The target is a BrnT family toxin, or possibly one domain of it.

Target sequence: MEYEWDEAKRLSNIEKHRVDLLDALLMFESWVFTELDDRFDYGEARFRSTGMVDGVCYVLIHAERDGRKRLISAWRGGRRDQRKYQAGYARRDQSDER

Starting nanobody (VHH) binder, numbered sequentially along the chain: QVQLVESGGGLVQPRGSLRLSCAASGFDLSEYIVSWYRQAPGKEREMVSTIFEKFGIINYSDSVKGRFTISRDNAKNTVYLHMNSLKPEDTAVYYCNAKRGLRSPWGQGTQVTVSS

Here is the predicted structure of the unmutated complex.
Amino acid sequence: MEYEWDEAKRLSNIEKHRVDLLDALLMFESWVFTELDDRFDYGEARFRSTGMVDGVCYVLIHAERDGRKRLISAWRGGRRDQRKYQAGYARRDQSDER
Amino acid sequence: QVQLVESGGGLVQPRGSLRLSCAASGFDLSEYIVSWYRQAPGKEREMVSTIFEKFGIINYSDSVKGRFTISRDNAKNTVYLHMNSLKPEDTAVYYCNAKRGLRSPWGQGTQVTVSS
Repeated sequence: MEYEWDEAKRLSNIEKHRVDLLDALLMFESWVFTELDDRFDYGEARFRSTGMVDGVCYVLIHAERDGRKRLISAWRGGRRDQRKYQAGYARRDQSDER
Repeated sequence: QVQLVESGGGLVQPRGSLRLSCAASGFDLSEYIVSWYRQAPGKEREMVSTIFEKFGIINYSDSVKGRFTISRDNAKNTVYLHMNSLKPEDTAVYYCNAKRGLRSPWGQGTQVTVSS
């Protein structure tokens, strides 16, 4: 799996959301809760992943094509995001257990 | 003590080559997203290249694609920037940054000057 991003979008995401896409990316070192992002017809499949990096909850929008994961936007997860993550984590495949 | 040290900068003629090194001490660089940035006089600092092989990340800015190659030697705890086909507009101070969460050490920078 290769990861990629648009640098202009990375900088604007920092300005808008105070989150670096590269910090949010680190969520993929651990279990993440992923769902289809169907809020709009984007002309491509987009996904919303919720995960943790050093105790901080992030939400990350990404698209996948041809073995590449394109990072689109990210922000700090709110309480609803955190509950969704915790519920999914409780039911996850136990192979990720510490 | 956590430290990044850049080296390999210098004066070079157009179409020449240089290899920059970013050596880490006090931490394992393989756990970090490592980026090269550059800043020319009077310009904003810009990202040049990024490597994080754990996630298959090897990325270049449009201005250096096809000319620069980033690589890592884990045995030496070092990231390299191989710069080929150098142009006067590549003249800048080059900085190495390692990033993991809130930890984001920077090197001191190394000057690259491509004669016009």

Every structure and binding outcome described here is a computed prediction, and none has been measured.

## Candidate 1: G101A

With G101A, predicted binding comes out weaker than for the starting design. Gly101, in the binder's CDR3, only brushes the target's Asp23, Leu26 and Asp54. Alanine reaches the target's Val53, and the neighboring binder residues Lys99 and Leu102 pick up contacts with target Asp23 and Val56. These gains do not explain the decline, and the starting design stays in place.

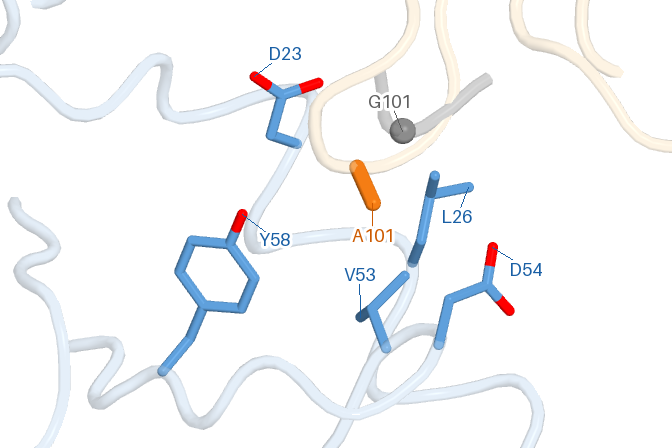
G101A beside target Asp23, Leu26, Val53 and Asp54, with the old side chain gray, the new one orange and target residues blue. Each close-up shows one of several predicted models, with close polar atoms joined by dashes; some don't hold up in repeat predictions, and the text doesn't count them.

## Candidate 2: R103T

For the R103T variant, the predicted affinity holds roughly steady. Neither arginine nor threonine at this CDR3 position keeps a lasting contact with the target, which probably explains why removing the charge matters little in this design. The swap is not carried forward.

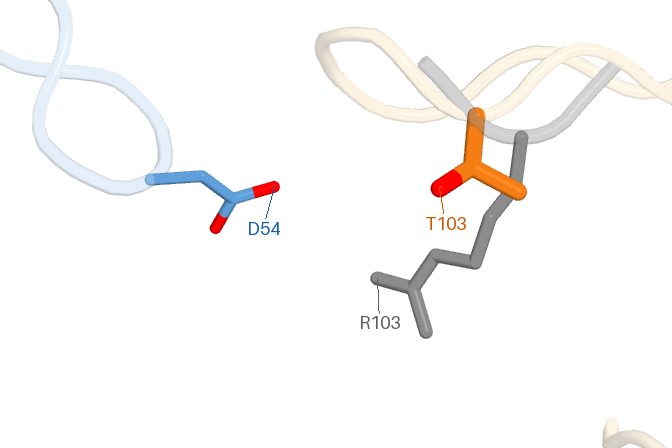
R103T shown with the target's Asp54.

## Candidate 3: F55Y

The modelled interaction made by the F55Y variant loses a great deal of strength against the starting design. Phe55, in the binder's CDR2, nestles among the target's Tyr3 and the helical residues Leu25, Leu26, Phe28 and Glu29. Tyrosine adds only a hydroxyl, yet the complex can no longer be placed reliably. This largely nonpolar site may lack either room or a hydrogen-bond partner for that group.

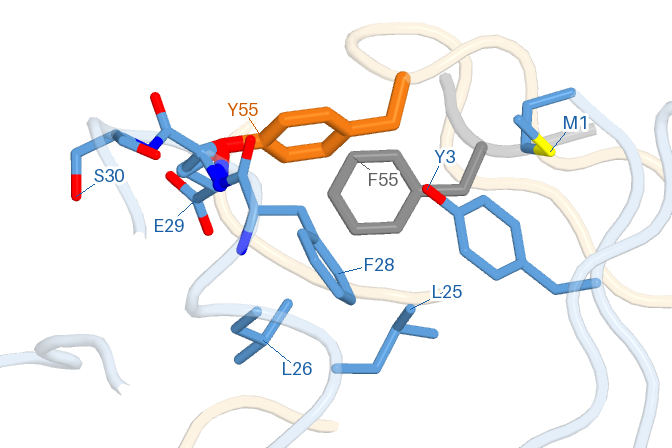
F55Y among the target's Tyr3, Leu25, Leu26, Phe28 and Glu29.

## Candidate 4: T50V+G56Y

Predicted affinity following T50V+G56Y, with the starting design as reference, decreases. Both swaps lie in CDR2. Valine rests against the target's Trp5 just as Thr50 does, and tyrosine, like Gly56, only grazes the start of the target chain. The binder's framework Met47 also loses touch with target Glu7. The added ring finds no real partner, but the decline cannot be assigned to either swap alone.

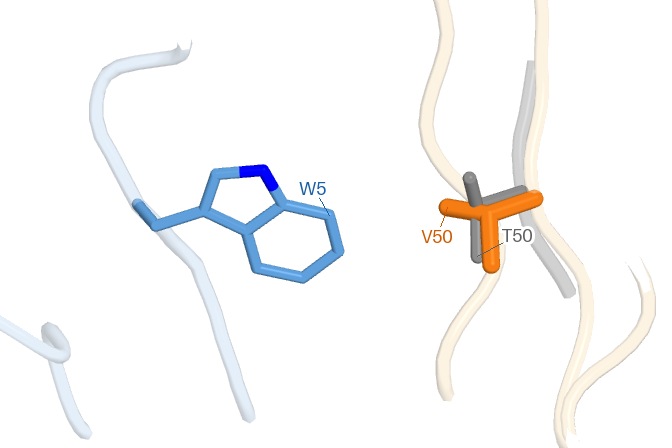
T50V next to the target's Trp5.

## Candidate 5: F55N

Provided F55N is present, the binder's hold on the target is expected to loosen greatly. Asparagine replaces the ring that lies against the target's Leu25, Leu26 and Phe28, and no dependable model of the complex emerges. A small polar amide probably covers these greasy side chains poorly and is costly to take out of water.

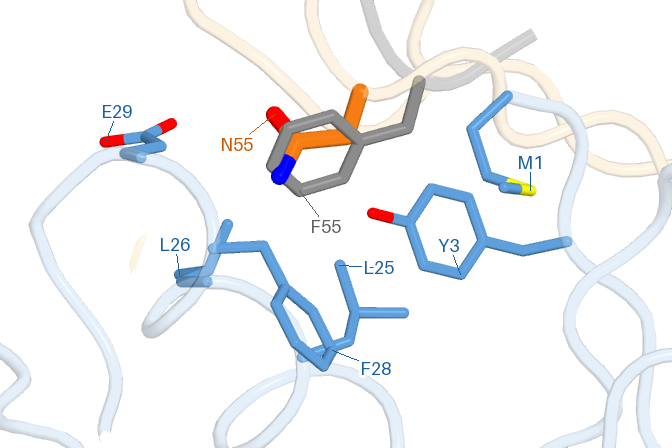
F55N with the target's Tyr3, Leu25, Leu26, Phe28 and Glu29.

## Candidate 6: F55K+G56P

With F55K+G56P, computed binding comes out weaker than for the starting design. The binder's new Lys55 keeps contact with the target's Tyr3 and Phe28 and hydrogen-bonds to the Phe28 backbone, but gives up Leu25, Leu26 and Glu29. Pro56 only skims the target's first residues, and the salt bridge from binder Lys54 to target Glu29 disappears. Uncovering the leucines is a plausible cost, although proline may also distort the loop.

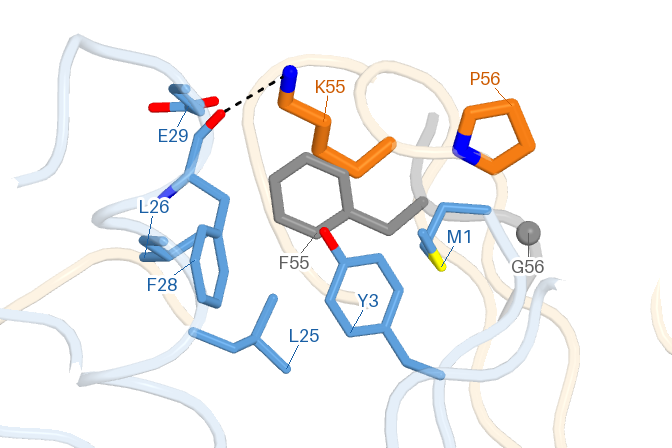
F55K+G56P near the target's Met1, Tyr3, Leu25, Leu26 and Phe28.

## Candidate 7: F52I+G101L

For the F52I+G101L variant, the predicted affinity improves greatly, and this becomes the best design so far. In CDR2, Phe52 touches the target's Leu26, whereas isoleucine touches Leu22. In CDR3, leucine goes well beyond glycine's glancing contacts: it lies against target Asp23 and the strand residues Val53 and Val56, and its backbone hydrogen-bonds to Asp23.

The binder's Arg100 and Arg103 also gain salt bridges to target Asp54, while a few contacts go, including the hydrogen bond from binder Tyr37 to target Arg10. Covering the valines with a branched nonpolar side chain is an attractive explanation, but the two swaps arrive together and share the credit.

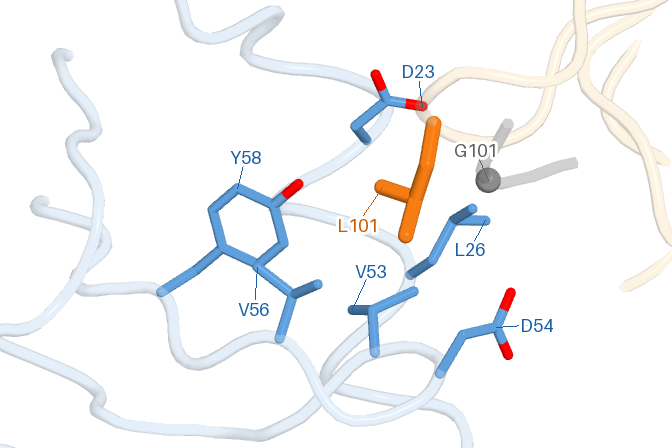
G101L among the target's Asp23, Val53, Asp54 and Val56.

## Candidate 8: F55L

The modelled interaction made by the F55L variant gains strength over the best design so far, and the swap is kept. Leucine lets go of the target's Tyr3 but retains Leu25, Leu26, Phe28 and Glu29. The binder's Ile33 and Ile57 gain contacts with target Leu26 and Leu25, while its Ile52 leaves Leu22 and its Lys54 loses the salt bridge to Glu29. Together with the tyrosine and asparagine results, this suggests a site that needs a nonpolar side chain but no aromatic ring.

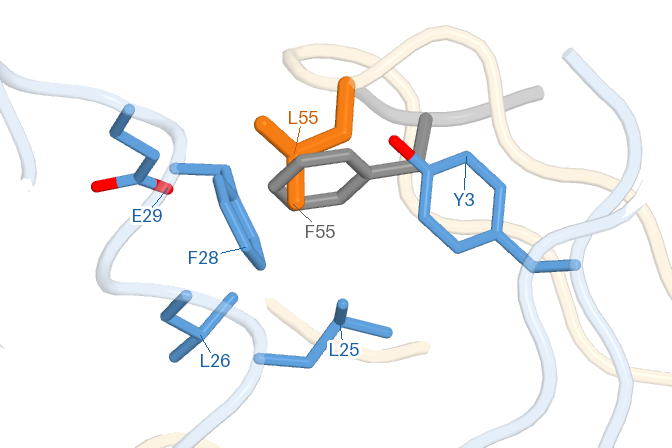
F55L with the target's Tyr3, Leu25, Leu26, Phe28 and Glu29.

## Candidate 9: K54P

Predicted affinity following K54P, with the best design so far as reference, is about maintained. By now Lys54, in the binder's CDR2, makes only marginal contact with the target's Glu29, so there is probably little to lose. Proline settles against target Leu26 and Glu29, and binder Ile52 reaches target Trp5, without a clear net benefit. Lysine stays.

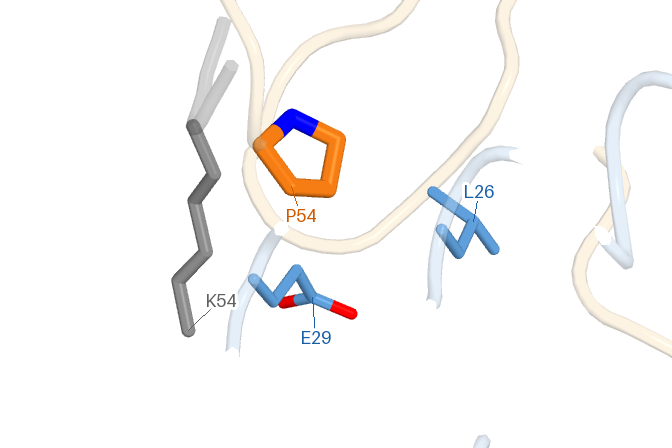
K54P beside the target's Leu26 and Glu29.

## Candidate 10: R100F

Provided R100F is present, the binder's hold on the target is expected to loosen. Arg100, in CDR3, does two jobs: it leans on the target's Leu26 and forms salt bridges with Glu29 and Asp54. Phenylalanine preserves only the Leu26 contact, and binder Leu101 slips off target Val53. The positive charge appears to matter between these acidic residues, so arginine is retained.

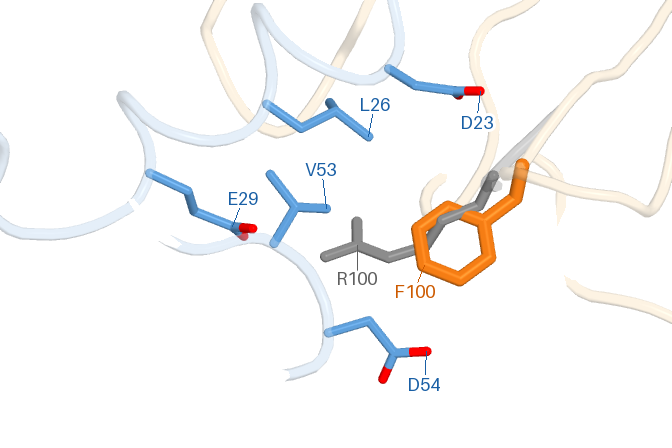
R100F with the target's Leu26, Glu29, Val53 and Asp54.

## Candidate 11: I33P+I52L

With I33P+I52L, predicted binding comes out far weaker than for the best design so far. Ile33, in the binder's CDR1, covers the target's Leu22 and Leu26, while Ile52 is only in light touch with Leu25 and Leu26. The variant yields no trustworthy arrangement of the two proteins. Proline lacks a backbone amide hydrogen and may disturb the local fold, but a contribution from Leu52 cannot be excluded.

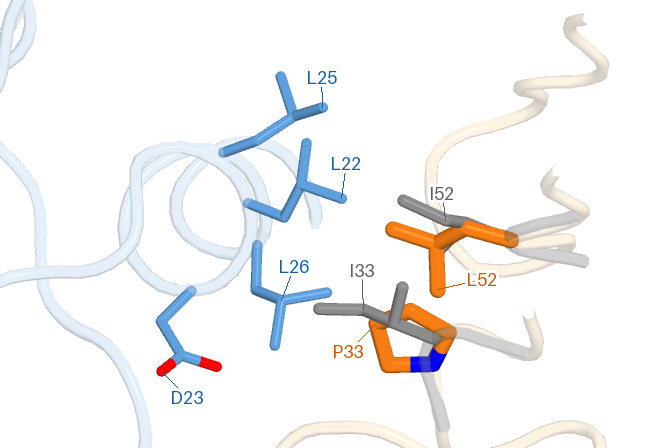
I33P+I52L laid onto the earlier design's pose, near the target's Leu22, Leu25 and Leu26.

## Candidate 12: I57P

For the I57P variant, the predicted affinity declines. Ile57, in CDR2, contacts the target's Tyr3 and Leu25, whereas proline merely grazes Met1. Its neighbors shift too: binder Thr50 leaves target Trp5 and binder Leu55 leaves target Leu25, although Met47 and Ile52 of the binder pick up those partners. Proline probably both removes useful nonpolar contact and reshapes this stretch of backbone.

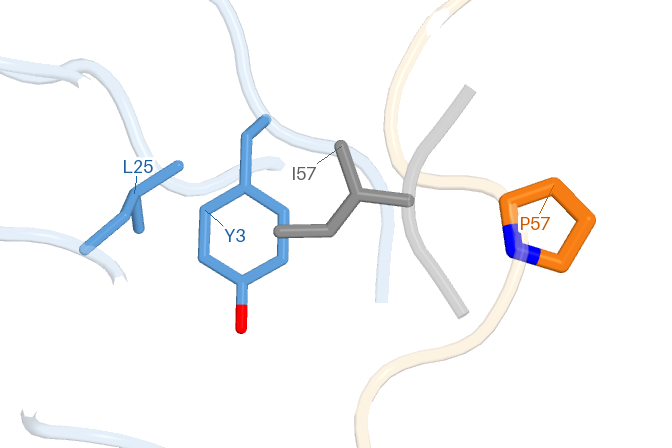
I57P beside the target's Tyr3 and Leu25.

## Candidate 13: L101H

The modelled interaction made by the L101H variant loses much strength against the best design so far. Histidine touches the target's Asp54 and Val56, but lacks leucine's contacts with Asp23 and Val53 and its backbone hydrogen bond to Asp23. A flat, polar ring seems a poor match for the valine surface. This single swap shows that the binder's Leu101 matters in its own right.

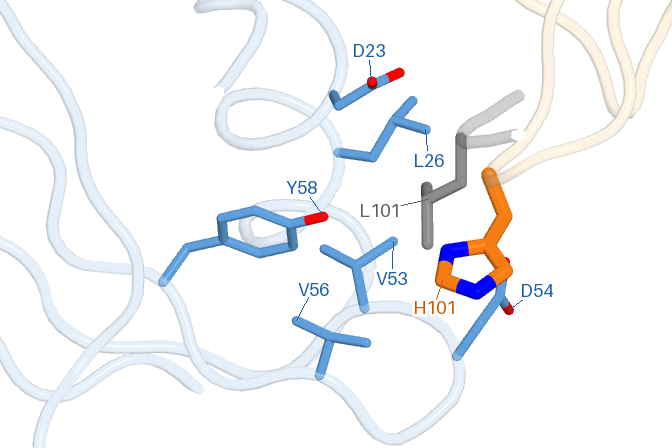
L101H among the target's Asp23, Val53, Asp54 and Val56.

## Candidate 14: K99Y

Predicted affinity following K99Y, with the best design so far as reference, decreases sharply. Lys99, in the binder's CDR3, forms salt bridges with the target's Asp20 and Asp23. Tyrosine touches and hydrogen-bonds to both, so the site still looks well occupied. A neutral hydroxyl cannot offset two nearby negative charges, however, and that is the likely reason it falls short.

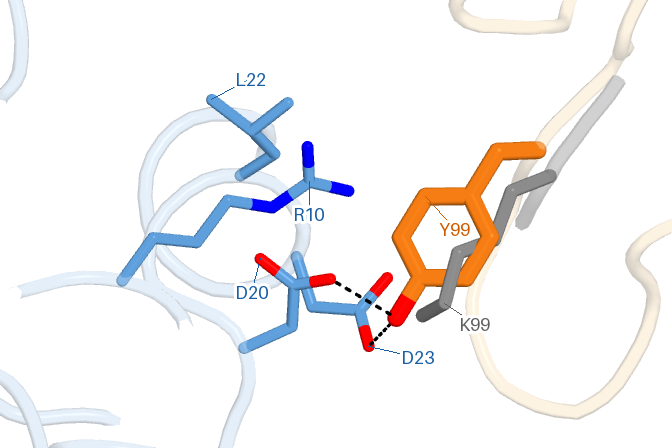
K99Y with the target's Arg10, Asp20 and Asp23.

## Candidate 15: L101F

Provided L101F is present, the binder's hold on the target is expected to loosen. Phenylalanine keeps the backbone hydrogen bond to the target's Asp23 and the contact with Val53, and trades Val56 for Tyr58. Next door, binder Arg100 loses target Leu26 and its salt bridge to Glu29, and binder Ile33 also leaves Leu26. The nonpolar ring fares better than histidine, but its bulk may push its neighbors out of position.

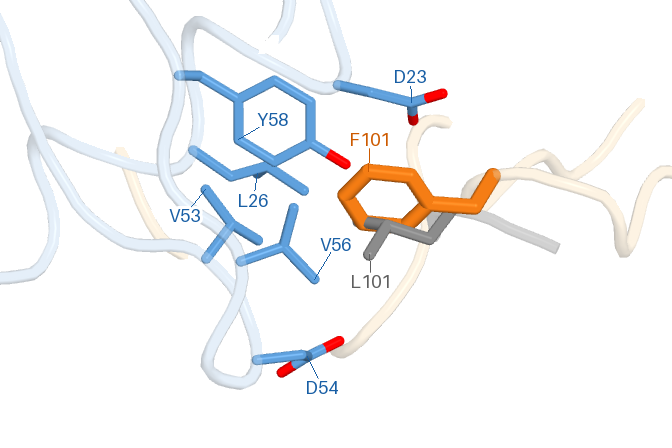
L101F with the target's Asp23, Leu26, Val53, Val56 and Tyr58.

## Candidate 16: K99R+R100Y

With K99R+R100Y, computed binding comes out far weaker than for the best design so far. The binder's new Arg99 keeps the salt bridges to target Asp20 and Asp23, but brings its charge close to the target's positive Arg10. Tyr100 retains Leu26 while giving up the bridges to Glu29 and Asp54, and binder Leu101 loses target Val53. The losses around position 100 echo R100F. Repulsion at position 99 may add to them, though K99R is never tested alone.

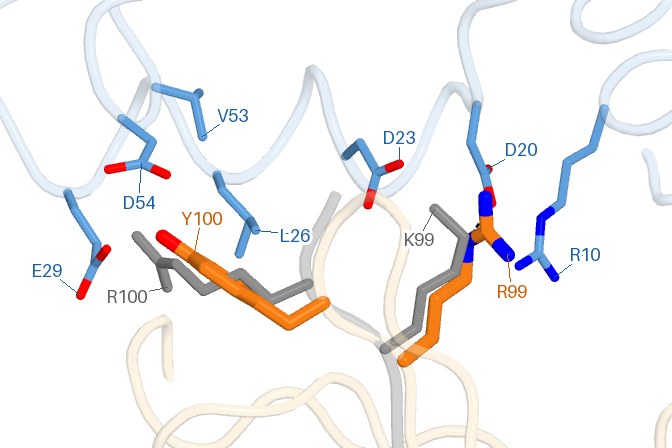
K99R+R100Y near the target's Arg10, Asp20, Asp23, Glu29 and Asp54.

## Candidate 17: I57V+S104N

For the I57V+S104N variant, the predicted affinity improves, making it the best design so far. At the binder's position 57, the shorter valine keeps the target's Tyr3 and exchanges Leu25 for Trp5. At position 104 in CDR3, neither serine nor asparagine has a persistent target contact. A better fit against the two aromatic residues is the visible explanation, but an indirect effect of Asn104 remains possible. Both swaps are carried forward.

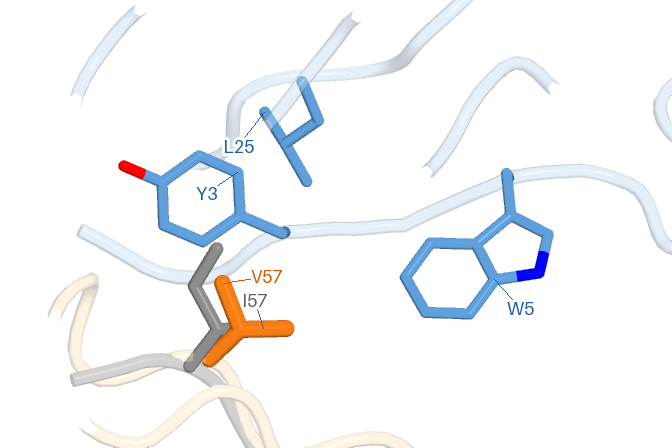
I57V with the target's Tyr3, Trp5 and Leu25.

## Candidate 18: K99N+L101K

The modelled interaction made by the K99N+L101K variant loses a great deal of strength against the best design so far. The binder's Asn99 offers a hydrogen bond to target Asp20 in place of salt bridges to Asp20 and Asp23. Lys101 keeps the backbone hydrogen bond to Asp23 and pairs with Asp54, but abandons Val53 and Val56. Binder Arg100 also loses its bridge to target Glu29. Moving the positive charge along the loop apparently suits neither site, although the separate costs are unknown.

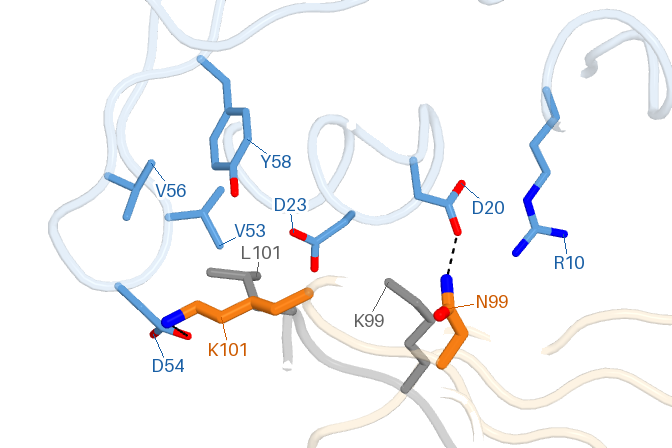
K99N+L101K with the target's Asp20, Asp23, Val53, Asp54 and Val56.

## Candidate 19: R100E

Predicted affinity following R100E, with the best design so far as reference, decreases steeply. Glutamate loses arginine's contact with the target's Leu26 and its salt bridges to Glu29 and Asp54, and puts a negative charge near Asp54. The binder's Leu101 also loses target Val56 and its backbone hydrogen bond to Asp23. The drop is larger than with neutral phenylalanine, as expected if repulsion adds to lost attraction.

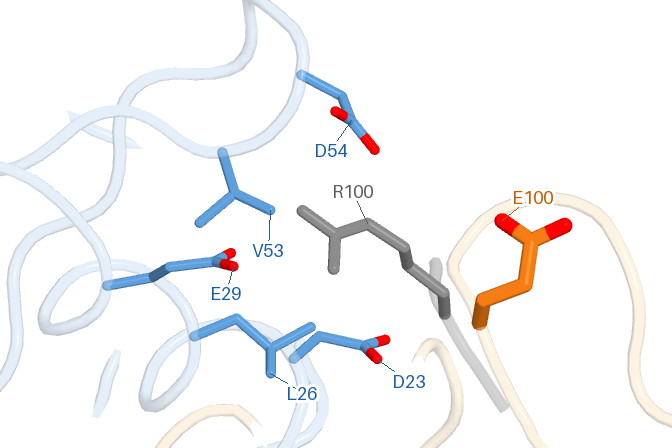
R100E with the target's Asp23, Leu26, Glu29 and Asp54.

## The resulting design and what the target wants

The best design overall is candidate 17, which carries F52I+F55L+I57V+G101L+S104N. It is predicted to bind far more strongly than the starting design, with a confidently modelled interface.

Final sequence: QVQLVESGGGLVQPRGSLRLSCAASGFDLSEYIVSWYRQAPGKEREMVSTIIEKLGVINYSDSVKGRFTISRDNAKNTVYLHMNSLKPEDTAVYYCNAKRLLRNPWGQGTQVTVSS

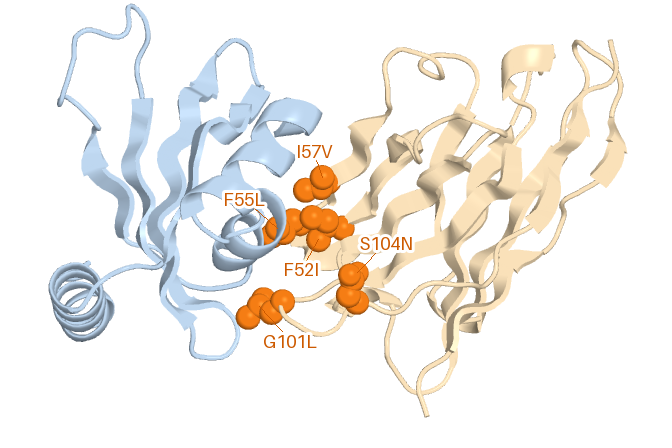
The whole final complex, with the target pale blue, the binder pale orange and the side chains that differ from the start as orange spheres.

The predictions favor moderately sized aliphatic side chains over the target's nonpolar surfaces. The binder's Ile33, Ile52 and Leu55 gather around target Leu26, with Leu55 extending to Leu25 and Phe28. Binder Val57 meets target Tyr3 and Trp5, supported by Thr50 and Asn59 on Trp5 and by a hydrogen bond from Asn59 to the Tyr3 backbone. Binder Leu101 covers target Val53 and Val56 while its backbone holds Asp23. Leucine does best among the residues tried at both 55 and 101.

The predictions also favor positive charge at two particular CDR3 positions: lysine at 99 for the target's Asp20 and Asp23, and arginine at 100 for Glu29 and Asp54. Charge seems to matter less at binder positions 54 and 103, at least in the designs where it is removed.

They argue against polar side chains at binder positions 55 and 101, an aromatic ring at 101, a neutral residue at 99 or 100, and especially an acid at 100. Proline is unfavorable at 57 and suspect at 33 and 56, though tolerated at 54. New contacts alone are no guarantee, as Ala101 and Tyr99 show: the favored side chains match the size and charge of the patch they face.